Editing a nanobody against a YCII-related protein

The target was a YCII-related domain-containing protein from Fundidesulfovibrio, possibly a single domain of it.

Target sequence: MQADQTYLMLFEPNRPDFLQTMTDEERSVMTAHGAHCRELAAQGRVVLLGVCTDGAYGVLVFRAQSPEESRAFFEADPAVRAGIVTPRLHPFQVAMP

Starting nanobody, numbered sequentially along the chain: QVKLEESGGGLVQAGRSLRLSCAASEHLSSLLYMGWFRQAPGKERESVAVILAASDSISYADSVKGRFTISRDNAKKTLYLQMNSLKPEDTAVYYCAAMPIRSWYYTSWGQGTQVTVSS

Structure prediction before any mutation:
């Protein structure tokens, strides 16, 4: 992959106690979300994948060849499509490893 | 995947107490959340008590608040559910569940332990 730009994606749950109060249906969607992000990682396009341990955000830092490609990824995300997280996408630069 | 093994279930009279244990195969600090769930015959599985591992943020089901307490012993890699003032309505298979941070939104489940509360 010859990605030219790095992007930051934040996944904000739709409520503050989301992690402790997920329904089975929401858990299933989040499993699919996890698989979606892991597929990008398998392609070697992920710089960082993590989660705020207080439940505030899921965090994905990844490479894409254009802003349009970066947007297509989050629009296809099952958790975004189901409306249980709000994505925030920004161009990004890693300052330190 | 984290392996989870529940123990401590059984038959108990209403009004009595029972303590469930869940042994995890890895340090609890590597988990995003962990908790107890239950499924009564003919019913959907429901959340009982869930804790975020890094904080002490806990959610209890309304039906168990004041009677059940979730706790953990990090040194023993063990999650507990203290169940006081048990009612026949608490009869269910109780499951331990956890999400390792590394599994990225994949929740692991134990095999379950039966709790039966008699009148």
């Amino acid at each position: 992959m010859q990605a030219d730009q790095t992007y930051l994606m934040l996944f904000e749950p739709n409520r503050p106690d989301f992690l402790q109060t997920m329904t089975d249906e929401e858990r299933s969607v989040m499993t699919a979300h996890g698989a979606h992000c892991r597929e990008l990682a398998a392609q070697g396009r992920v710089v960082l994948l993590g989660v705020c341990t207080d439940g505030a955000y899921g965090v994905l830092v990844f490479r894409a060849q254009s802003p349009e490609e970066s947007r297509a990824f989050f629009e296809a995300d099952p958790a975004v499509r189901a409306g249980i997280v709000t994505p925030r996408l920004h161009p990004f630069q890693v300052a330190m490893p | 995947q984290v392996k989870l093994e529940e123990s401590g279930g059984g038959l108990v009279q209403a009004g009595r107490s029972l303590r469930l244990s869940c042994a995890a195969s890895e340090h609890l600090s590597s988990l995003l959340y962990m908790g107890w769930f239950r499924q009564a015959p003919g019913k959907e599985r429901e959340s009982v008590a869930v804790i975020l591992a890094a904080s002490d943020s806990i959610s209890y089901a309304d039906s168990v608040k004041g009677r059940f307490t979730i706790s953990r012993d990090n040194a023993k890699k063990t999650l507990y559910l203290q169940m006081n003032s048990l009612k026949p309505e608490d009869t269910a298979v109780y499951y331990c569940a956890a999400m390792p941070i590394r599994s990225w939104y994949y929740t692991s489940w134990g095999q379950g332990t039966q709790v039966t509360v008699s009148s």

Nothing was tested at the bench: all structures and effects on binding are computed predictions.

The first mutant had glutamate in place of the nanobody's Tyr106, a CDR3 residue that only grazed the target's Thr31. The edit was predicted to strengthen binding, and this mutant became the current lead. Glu106 lay against the target's Arg38 and formed a salt bridge with it, probably turning an underused position into a useful charge pair.

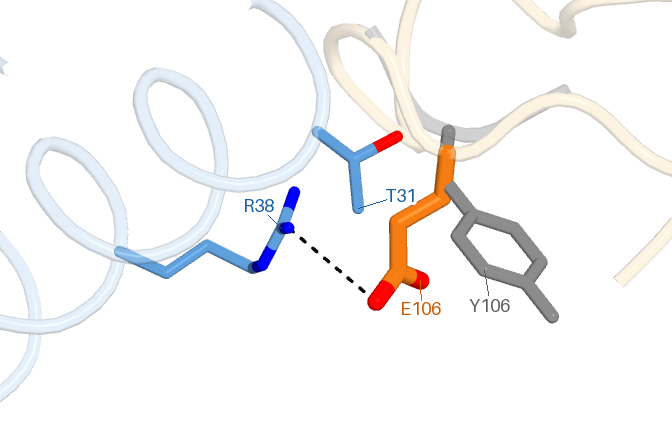
Glutamate in place of Tyr106 near the target's Thr31 and Arg38, with the old side chain gray, the new one orange and target residues blue. Here and below, any dashes link polar atoms that lie close in one sampled model; only those that persist from model to model count as bonds in the text.

The next mutant combined asparagine in place of Leu32 (CDR1), histidine in place of Ser57 (CDR2) and serine in place of Trp104 (CDR3). On the target, Leu32 had packed against Leu19, Val51 and Thr53, Ser57 had hydrogen-bonded to Gln20, and Trp104 had covered Cys37 and Leu49 to Val51 while hydrogen-bonding to His33 and Arg38. The set was predicted to be strongly deleterious. No reliable binding arrangement emerged. Making two hydrophobic residues polar was a plausible cause, though no single edit could be blamed.

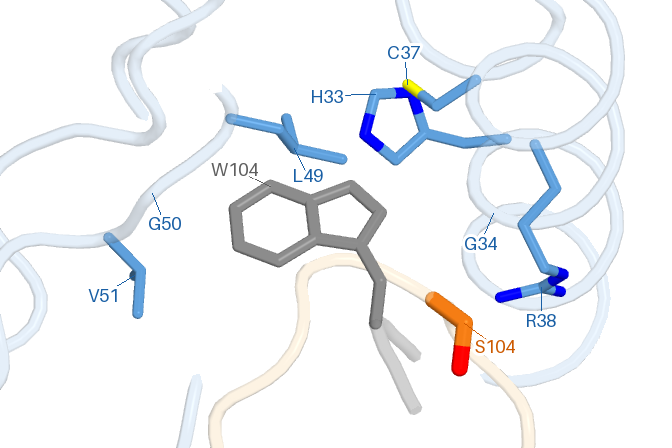
Serine in place of Trp104, overlaid on the earlier pose, with target residues including His33, Arg38 and Val51.

Alanine was then put in place of Ser103, a CDR3 residue with a backbone hydrogen bond to the target's Arg38. The change was predicted to be neutral and was not kept. Ala103 made the same bond, suggesting that the serine hydroxyl contributed little.

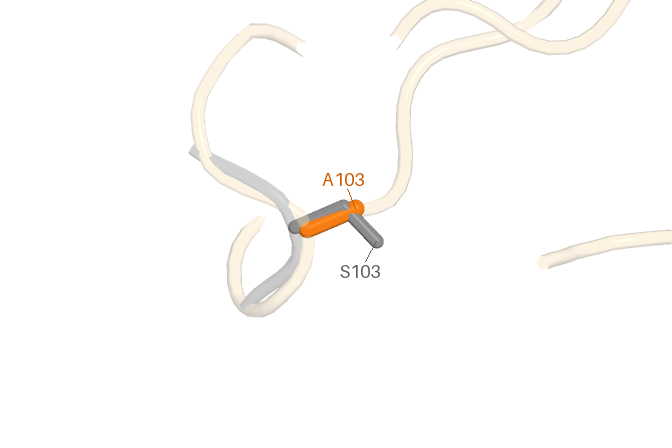
Alanine in place of Ser103, with no target residue close enough to be drawn.

Another mutant carried threonine in place of Ser55 and arginine in place of Ser57, both in CDR2, and tryptophan in place of Tyr105 in CDR3. Ser55 had brushed the target's Thr53, Ser57 had bonded to Gln20, and Tyr105 had rested on Leu19, Met30 and His33, with a backbone hydrogen bond to Thr31. Together the edits were predicted to be beneficial, and all three joined Glu106 in the current lead. Thr55 packed against the target's Asp54, Arg57 hydrogen-bonded to that residue's backbone, and Trp105 kept the tyrosine's partners. A new hold on the Asp54 loop or the larger ring could have helped, but their effects were not separated.

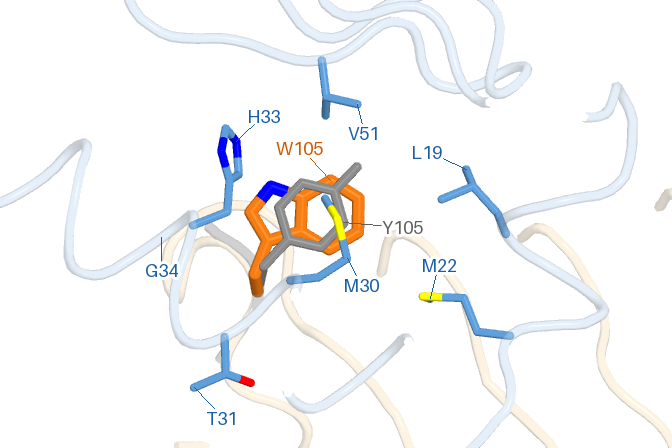
Tryptophan in place of Tyr105, with target residues including Leu19, Met30, Thr31 and His33.

Next came tryptophan in place of Ile101, a CDR3 residue in marginal contact with the target's Val51 and Thr53. Binding was predicted to weaken. Trp101 only skimmed Val51, and the nanobody's Ser103 lost its bond to the target's Arg38. The bulky ring may have disturbed CDR3 without finding a surface to cover.

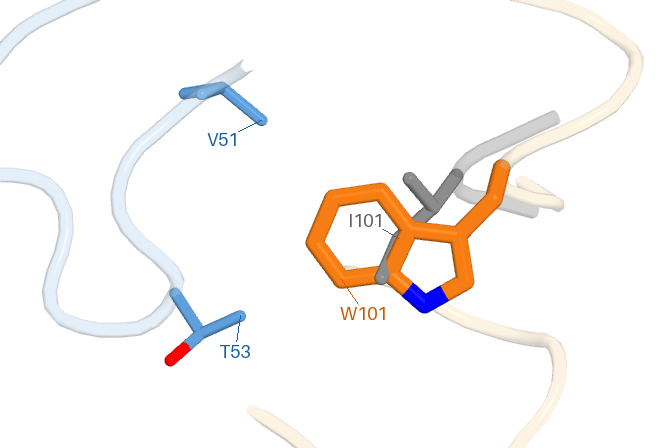
Tryptophan in place of Ile101, beside the target's Val51 and Thr53.

Valine in place of Leu52 and proline in place of Ala54, both in CDR2, were tried with glutamate in place of Trp104. On the target, Leu52 had touched Leu19, Gln20 and Asp54, Ala54 had met Thr53, and Trp104 had covered Gly34 and Leu49 to Val51. This mutant was predicted to be deleterious. Pro54 kept its contact, but Val52 no longer reached the target's Asp54, and Glu104 lay against Arg38 and Leu49, leaving Val51. Lost packing and a charge beside a nonpolar strand may both have counted against it.

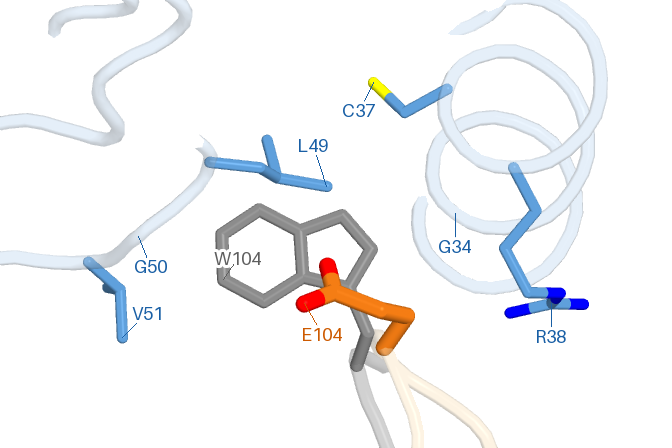
Glutamate in place of Trp104, with target residues including Arg38, Leu49 and Val51.

A single edit put serine in place of Leu52, which had spanned the target's Leu19, Gln20 and Asp54. It was predicted to weaken binding sharply. Ser52 made only glancing contact with the target's Gln20 and Thr53, and the nanobody's Tyr33 came away from Met22. A small polar residue probably could not fill the space between the two target loops.

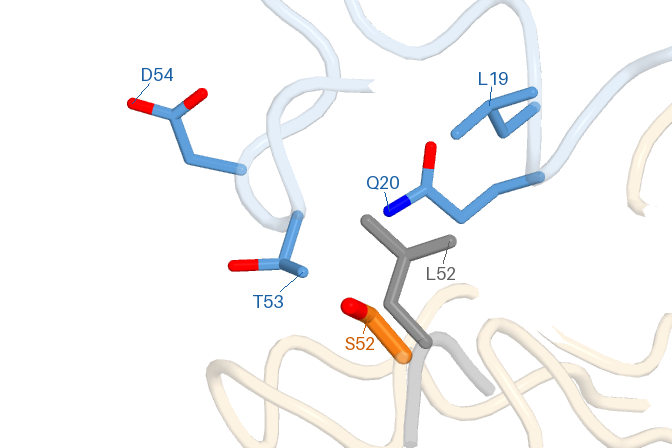
Serine in place of Leu52, among the target's Leu19, Gln20, Thr53 and Asp54.

The following mutant had asparagine in place of Ser59, a CDR2 residue resting on the target's Gln20. The prediction was neutral, so serine stayed. Asn59 reached the target's Thr21 as well, but the extra contact apparently added little.

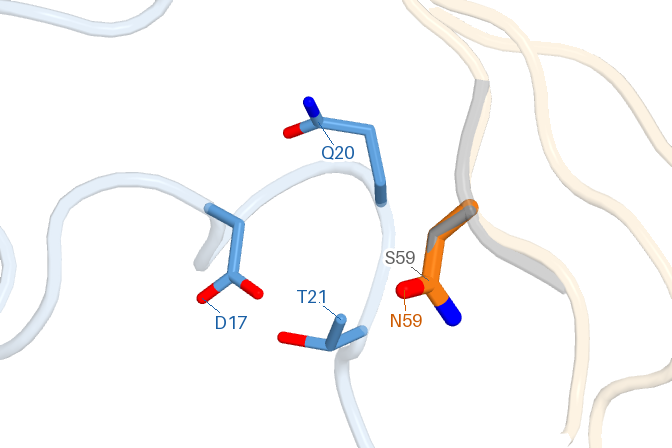
Asparagine in place of Ser59, near the target's Asp17, Gln20 and Thr21.

Arginine in place of Tyr33 (CDR1) was combined with valine in place of Ile101 and glycine in place of Ser103. Tyr33 had packed against the target's Met22, Ile101 had grazed Val51 and Thr53, and Ser103 had bonded to Arg38. The combination was predicted to be highly deleterious. Arg33 hydrogen-bonded to the backbone of the target's Leu19 but sat close to Arg27, which lost its packing with the nanobody's Phe37. Val101 remained marginal and Gly103 had no stable contact. Repulsion between arginines was a likely contributor, although glycine could also have loosened CDR3.

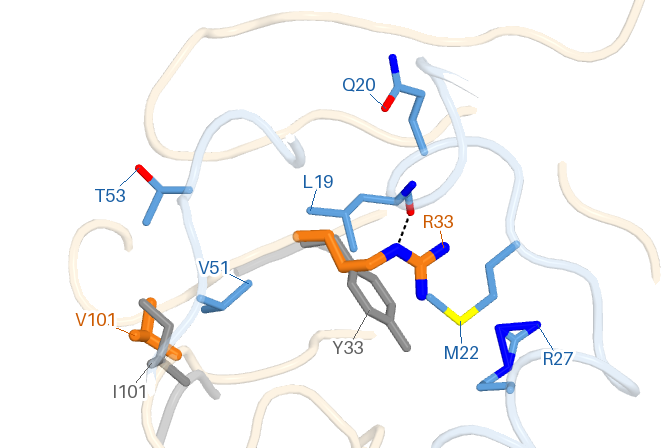
Arginine in place of Tyr33 and valine in place of Ile101, with target residues including Leu19, Met22, Arg27 and Val51.

The next set was tyrosine in place of Leu32, asparagine in place of Ser59 and serine in place of Thr107 (CDR3). On the target, Leu32 had covered Leu19, Val51 and Thr53, Ser59 had touched Gln20, and Thr107 had leaned on Arg27. These edits were predicted to weaken binding. Tyr32 kept the leucine's partners and added a hydrogen bond to the backbone of the target's Cys52, while Ser107 almost lost Arg27. Since Asn59 alone had been neutral, the cost probably came from the larger ring at 32 or the missing methyl group at 107.

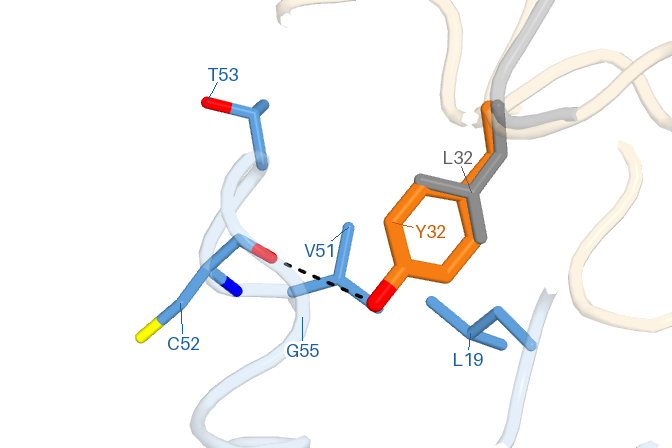
Tyrosine in place of Leu32, with target residues including Leu19, Val51, Cys52 and Thr53.

Another mutant had phenylalanine in place of both Leu32 and Tyr33, and asparagine in place of Glu106. The CDR1 pair had covered the target's Leu19, Met22, Val51 and Thr53, and Glu106 had paired with Arg38. Predicted binding weakened greatly. The complex could not be modelled with confidence, so no contacts could explain the result. Asparagine cannot form a salt bridge, but the CDR1 edits may have mattered too.

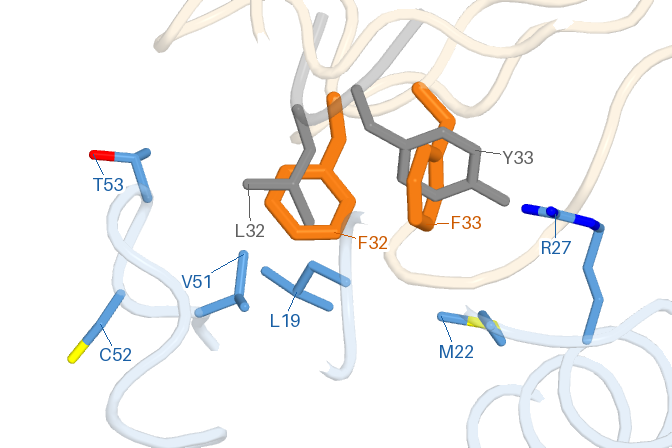
Phenylalanine in place of Leu32 and Tyr33, with target residues including Leu19, Met22, Val51 and Thr53.

Histidine was tried in place of Val50, a CDR2 residue packed against the target's Gln20. This edit was predicted to be strongly deleterious. His50 still touched Gln20, but the nanobody's Tyr33 shifted from the target's Met22 to Gln20, and its Leu52 lost the target's Leu19. The larger, polar ring seemed to crowd its neighbors out of their hydrophobic contacts.

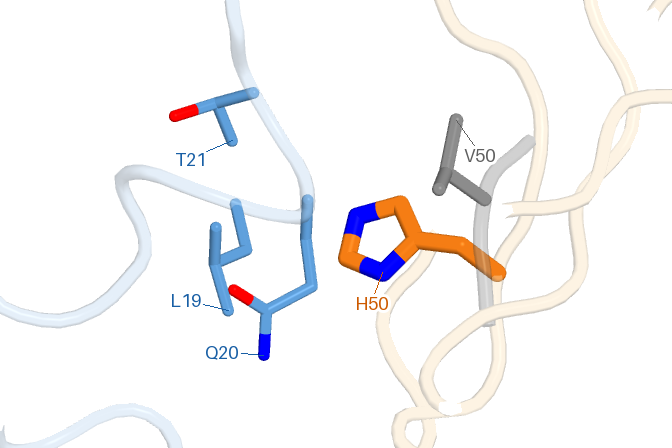
Histidine in place of Val50, beside the target's Leu19, Gln20 and Thr21.

Lysine then went in place of Ser103, whose backbone had hydrogen-bonded to the target's Arg38. The mutant was predicted to weaken binding. That bond survived, and the contacts gave no clear explanation, though a positive charge near Arg38 may have been unfavorable.

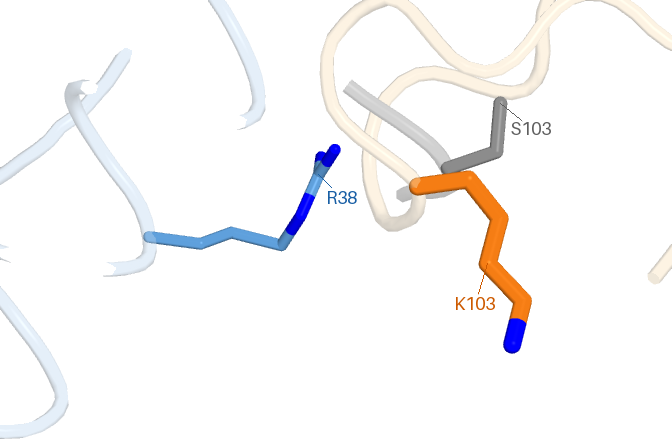
Lysine in place of Ser103, near the target's Arg38.

The next edit was aspartate in place of Tyr33, the ring that had rested on the target's Met22. It was predicted to weaken binding severely. Asp33 scarcely reached the target's Leu19 and Gln20, and the nanobody's framework Arg45 lost its salt bridge to the target's Asp24. A short, charged side chain was probably a poor substitute for a ring against methionine.

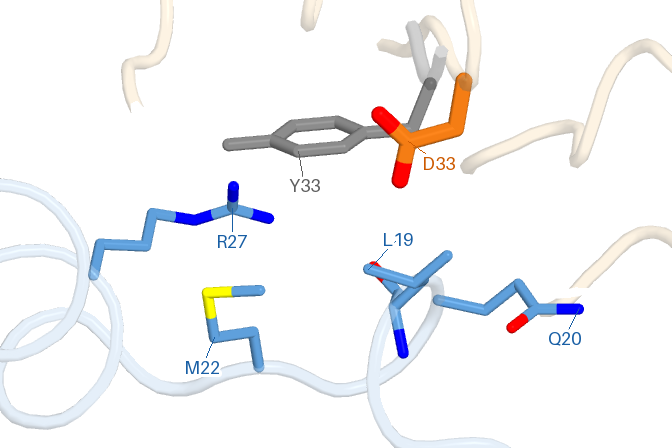
Aspartate in place of Tyr33, with the target's Leu19, Gln20, Met22 and Arg27.

Isoleucine was put in place of Trp104, which had covered the target's Gly34 and Leu49 to Val51 and made a backbone hydrogen bond to Arg38. The edit was predicted to be beneficial and was carried into the current lead. Ile104 kept that bond but packed only against Val51, and the nanobody's Ser103 lost its own bond to Arg38. The contacts did not explain the gain. A compact hydrophobic residue may simply have fitted with less strain.

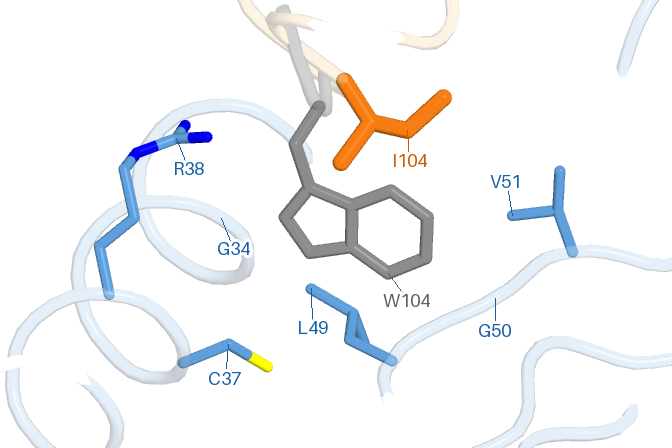
Isoleucine in place of Trp104, with target residues including Gly34, Arg38, Leu49 and Val51.

A further mutant had aspartate in place of Leu32, which had sat on the target's Leu19, Val51 and Thr53. The predicted effect was strongly deleterious. No dependable model of the complex was obtained. Burying a charge in this largely nonpolar patch would be costly, since it would shed water without gaining a partner.

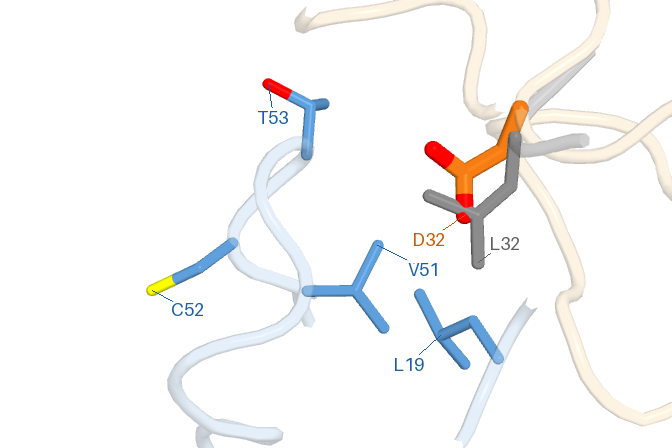
Aspartate in place of Leu32, overlaid on the earlier pose, with the target's Leu19, Val51, Cys52 and Thr53.

Phenylalanine in place of Leu52, leucine in place of Ala54 and valine in place of Thr107 were tested together. On the target, Leu52 had touched Leu19, Gln20 and Asp54, Ala54 had met Thr53, and Thr107 had packed against Arg27. The mutant was predicted to weaken binding drastically. Its placement on the target was uncertain. Two enlarged side chains may have overfilled the space at CDR2, though no edit was isolated.

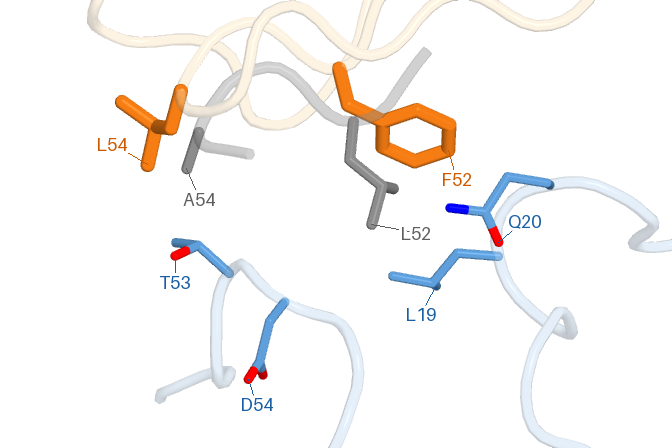
Phenylalanine in place of Leu52 and leucine in place of Ala54, with the target's Leu19, Gln20, Thr53 and Asp54.

Aspartate in place of Tyr33 was also combined with glutamate in place of Arg57 and aspartate in place of Glu106. The old residues had engaged the target's Met22, Asp54 backbone and Arg38, respectively. This set was predicted to be deleterious. Asp33 now formed a salt bridge with the target's Arg27 and Asp106 kept the one with Arg38, but Glu57 only brushed Gln20. The new charge pair apparently did not repay the lost ring packing and hydrogen bond.

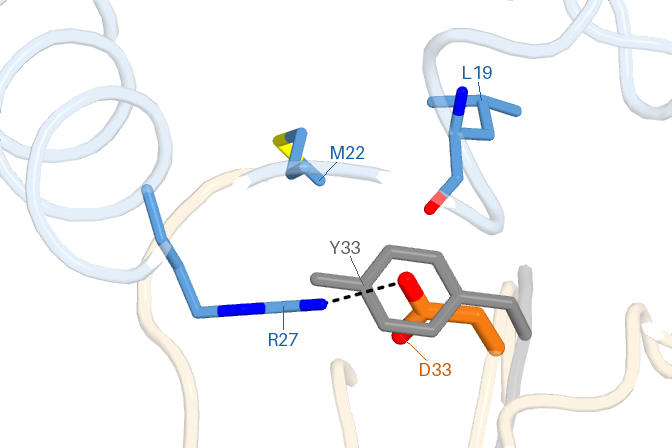
Aspartate in place of Tyr33, near the target's Leu19, Met22 and Arg27.

The best design overall was the lead carrying Thr55, Arg57, Ile104, Trp105 and Glu106. It had a confidently modelled interface and was predicted to bind far more strongly than the starting nanobody.

Final sequence: QVKLEESGGGLVQAGRSLRLSCAASEHLSSLLYMGWFRQAPGKERESVAVILAATDRISYADSVKGRFTISRDNAKKTLYLQMNSLKPEDTAVYYCAAMPIRSIWETSWGQGTQVTVSS

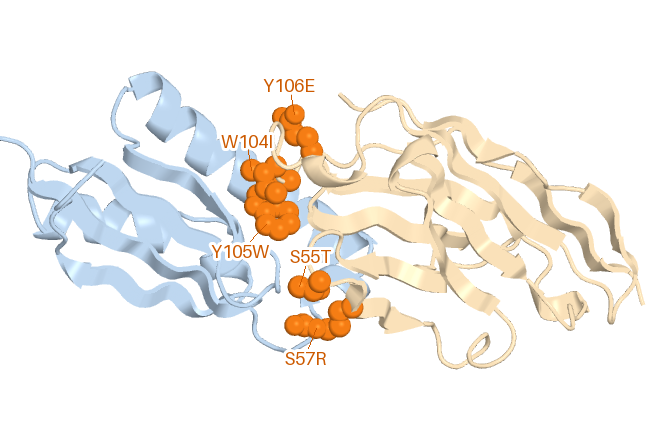
The final complex, with the target pale blue, the nanobody pale orange and side chains that differ from the start as orange spheres.

For this target, the predictions favored well-fitted hydrophobic residues around its Leu19, Met22 and Val51. On the nanobody, that meant leucine at 32 and 52, tyrosine at 33, valine at 50 and isoleucine at 104, with an aromatic ring at 105 against the target's Met30 and His33. They also favored glutamate at 106 opposite the target's Arg38. Thr55 and Arg57 engaged the target's Asp54, though they improved the prediction only as a group with Trp105. The best design also kept its Arg45 paired with the target's Asp24, and its Phe37, Thr107 and Trp109 against the target's Arg27.

Nanobody positions 59 and 103 tolerated small substitutions without predicted gain. The predictions argued against aspartate at 32 or 33, serine at 52, extra bulk at 50 or 101, and added positive charge near the target's Arg27 or Arg38. Throughout, side chains that suited the local shape and chemistry appeared to matter more than additional contacts.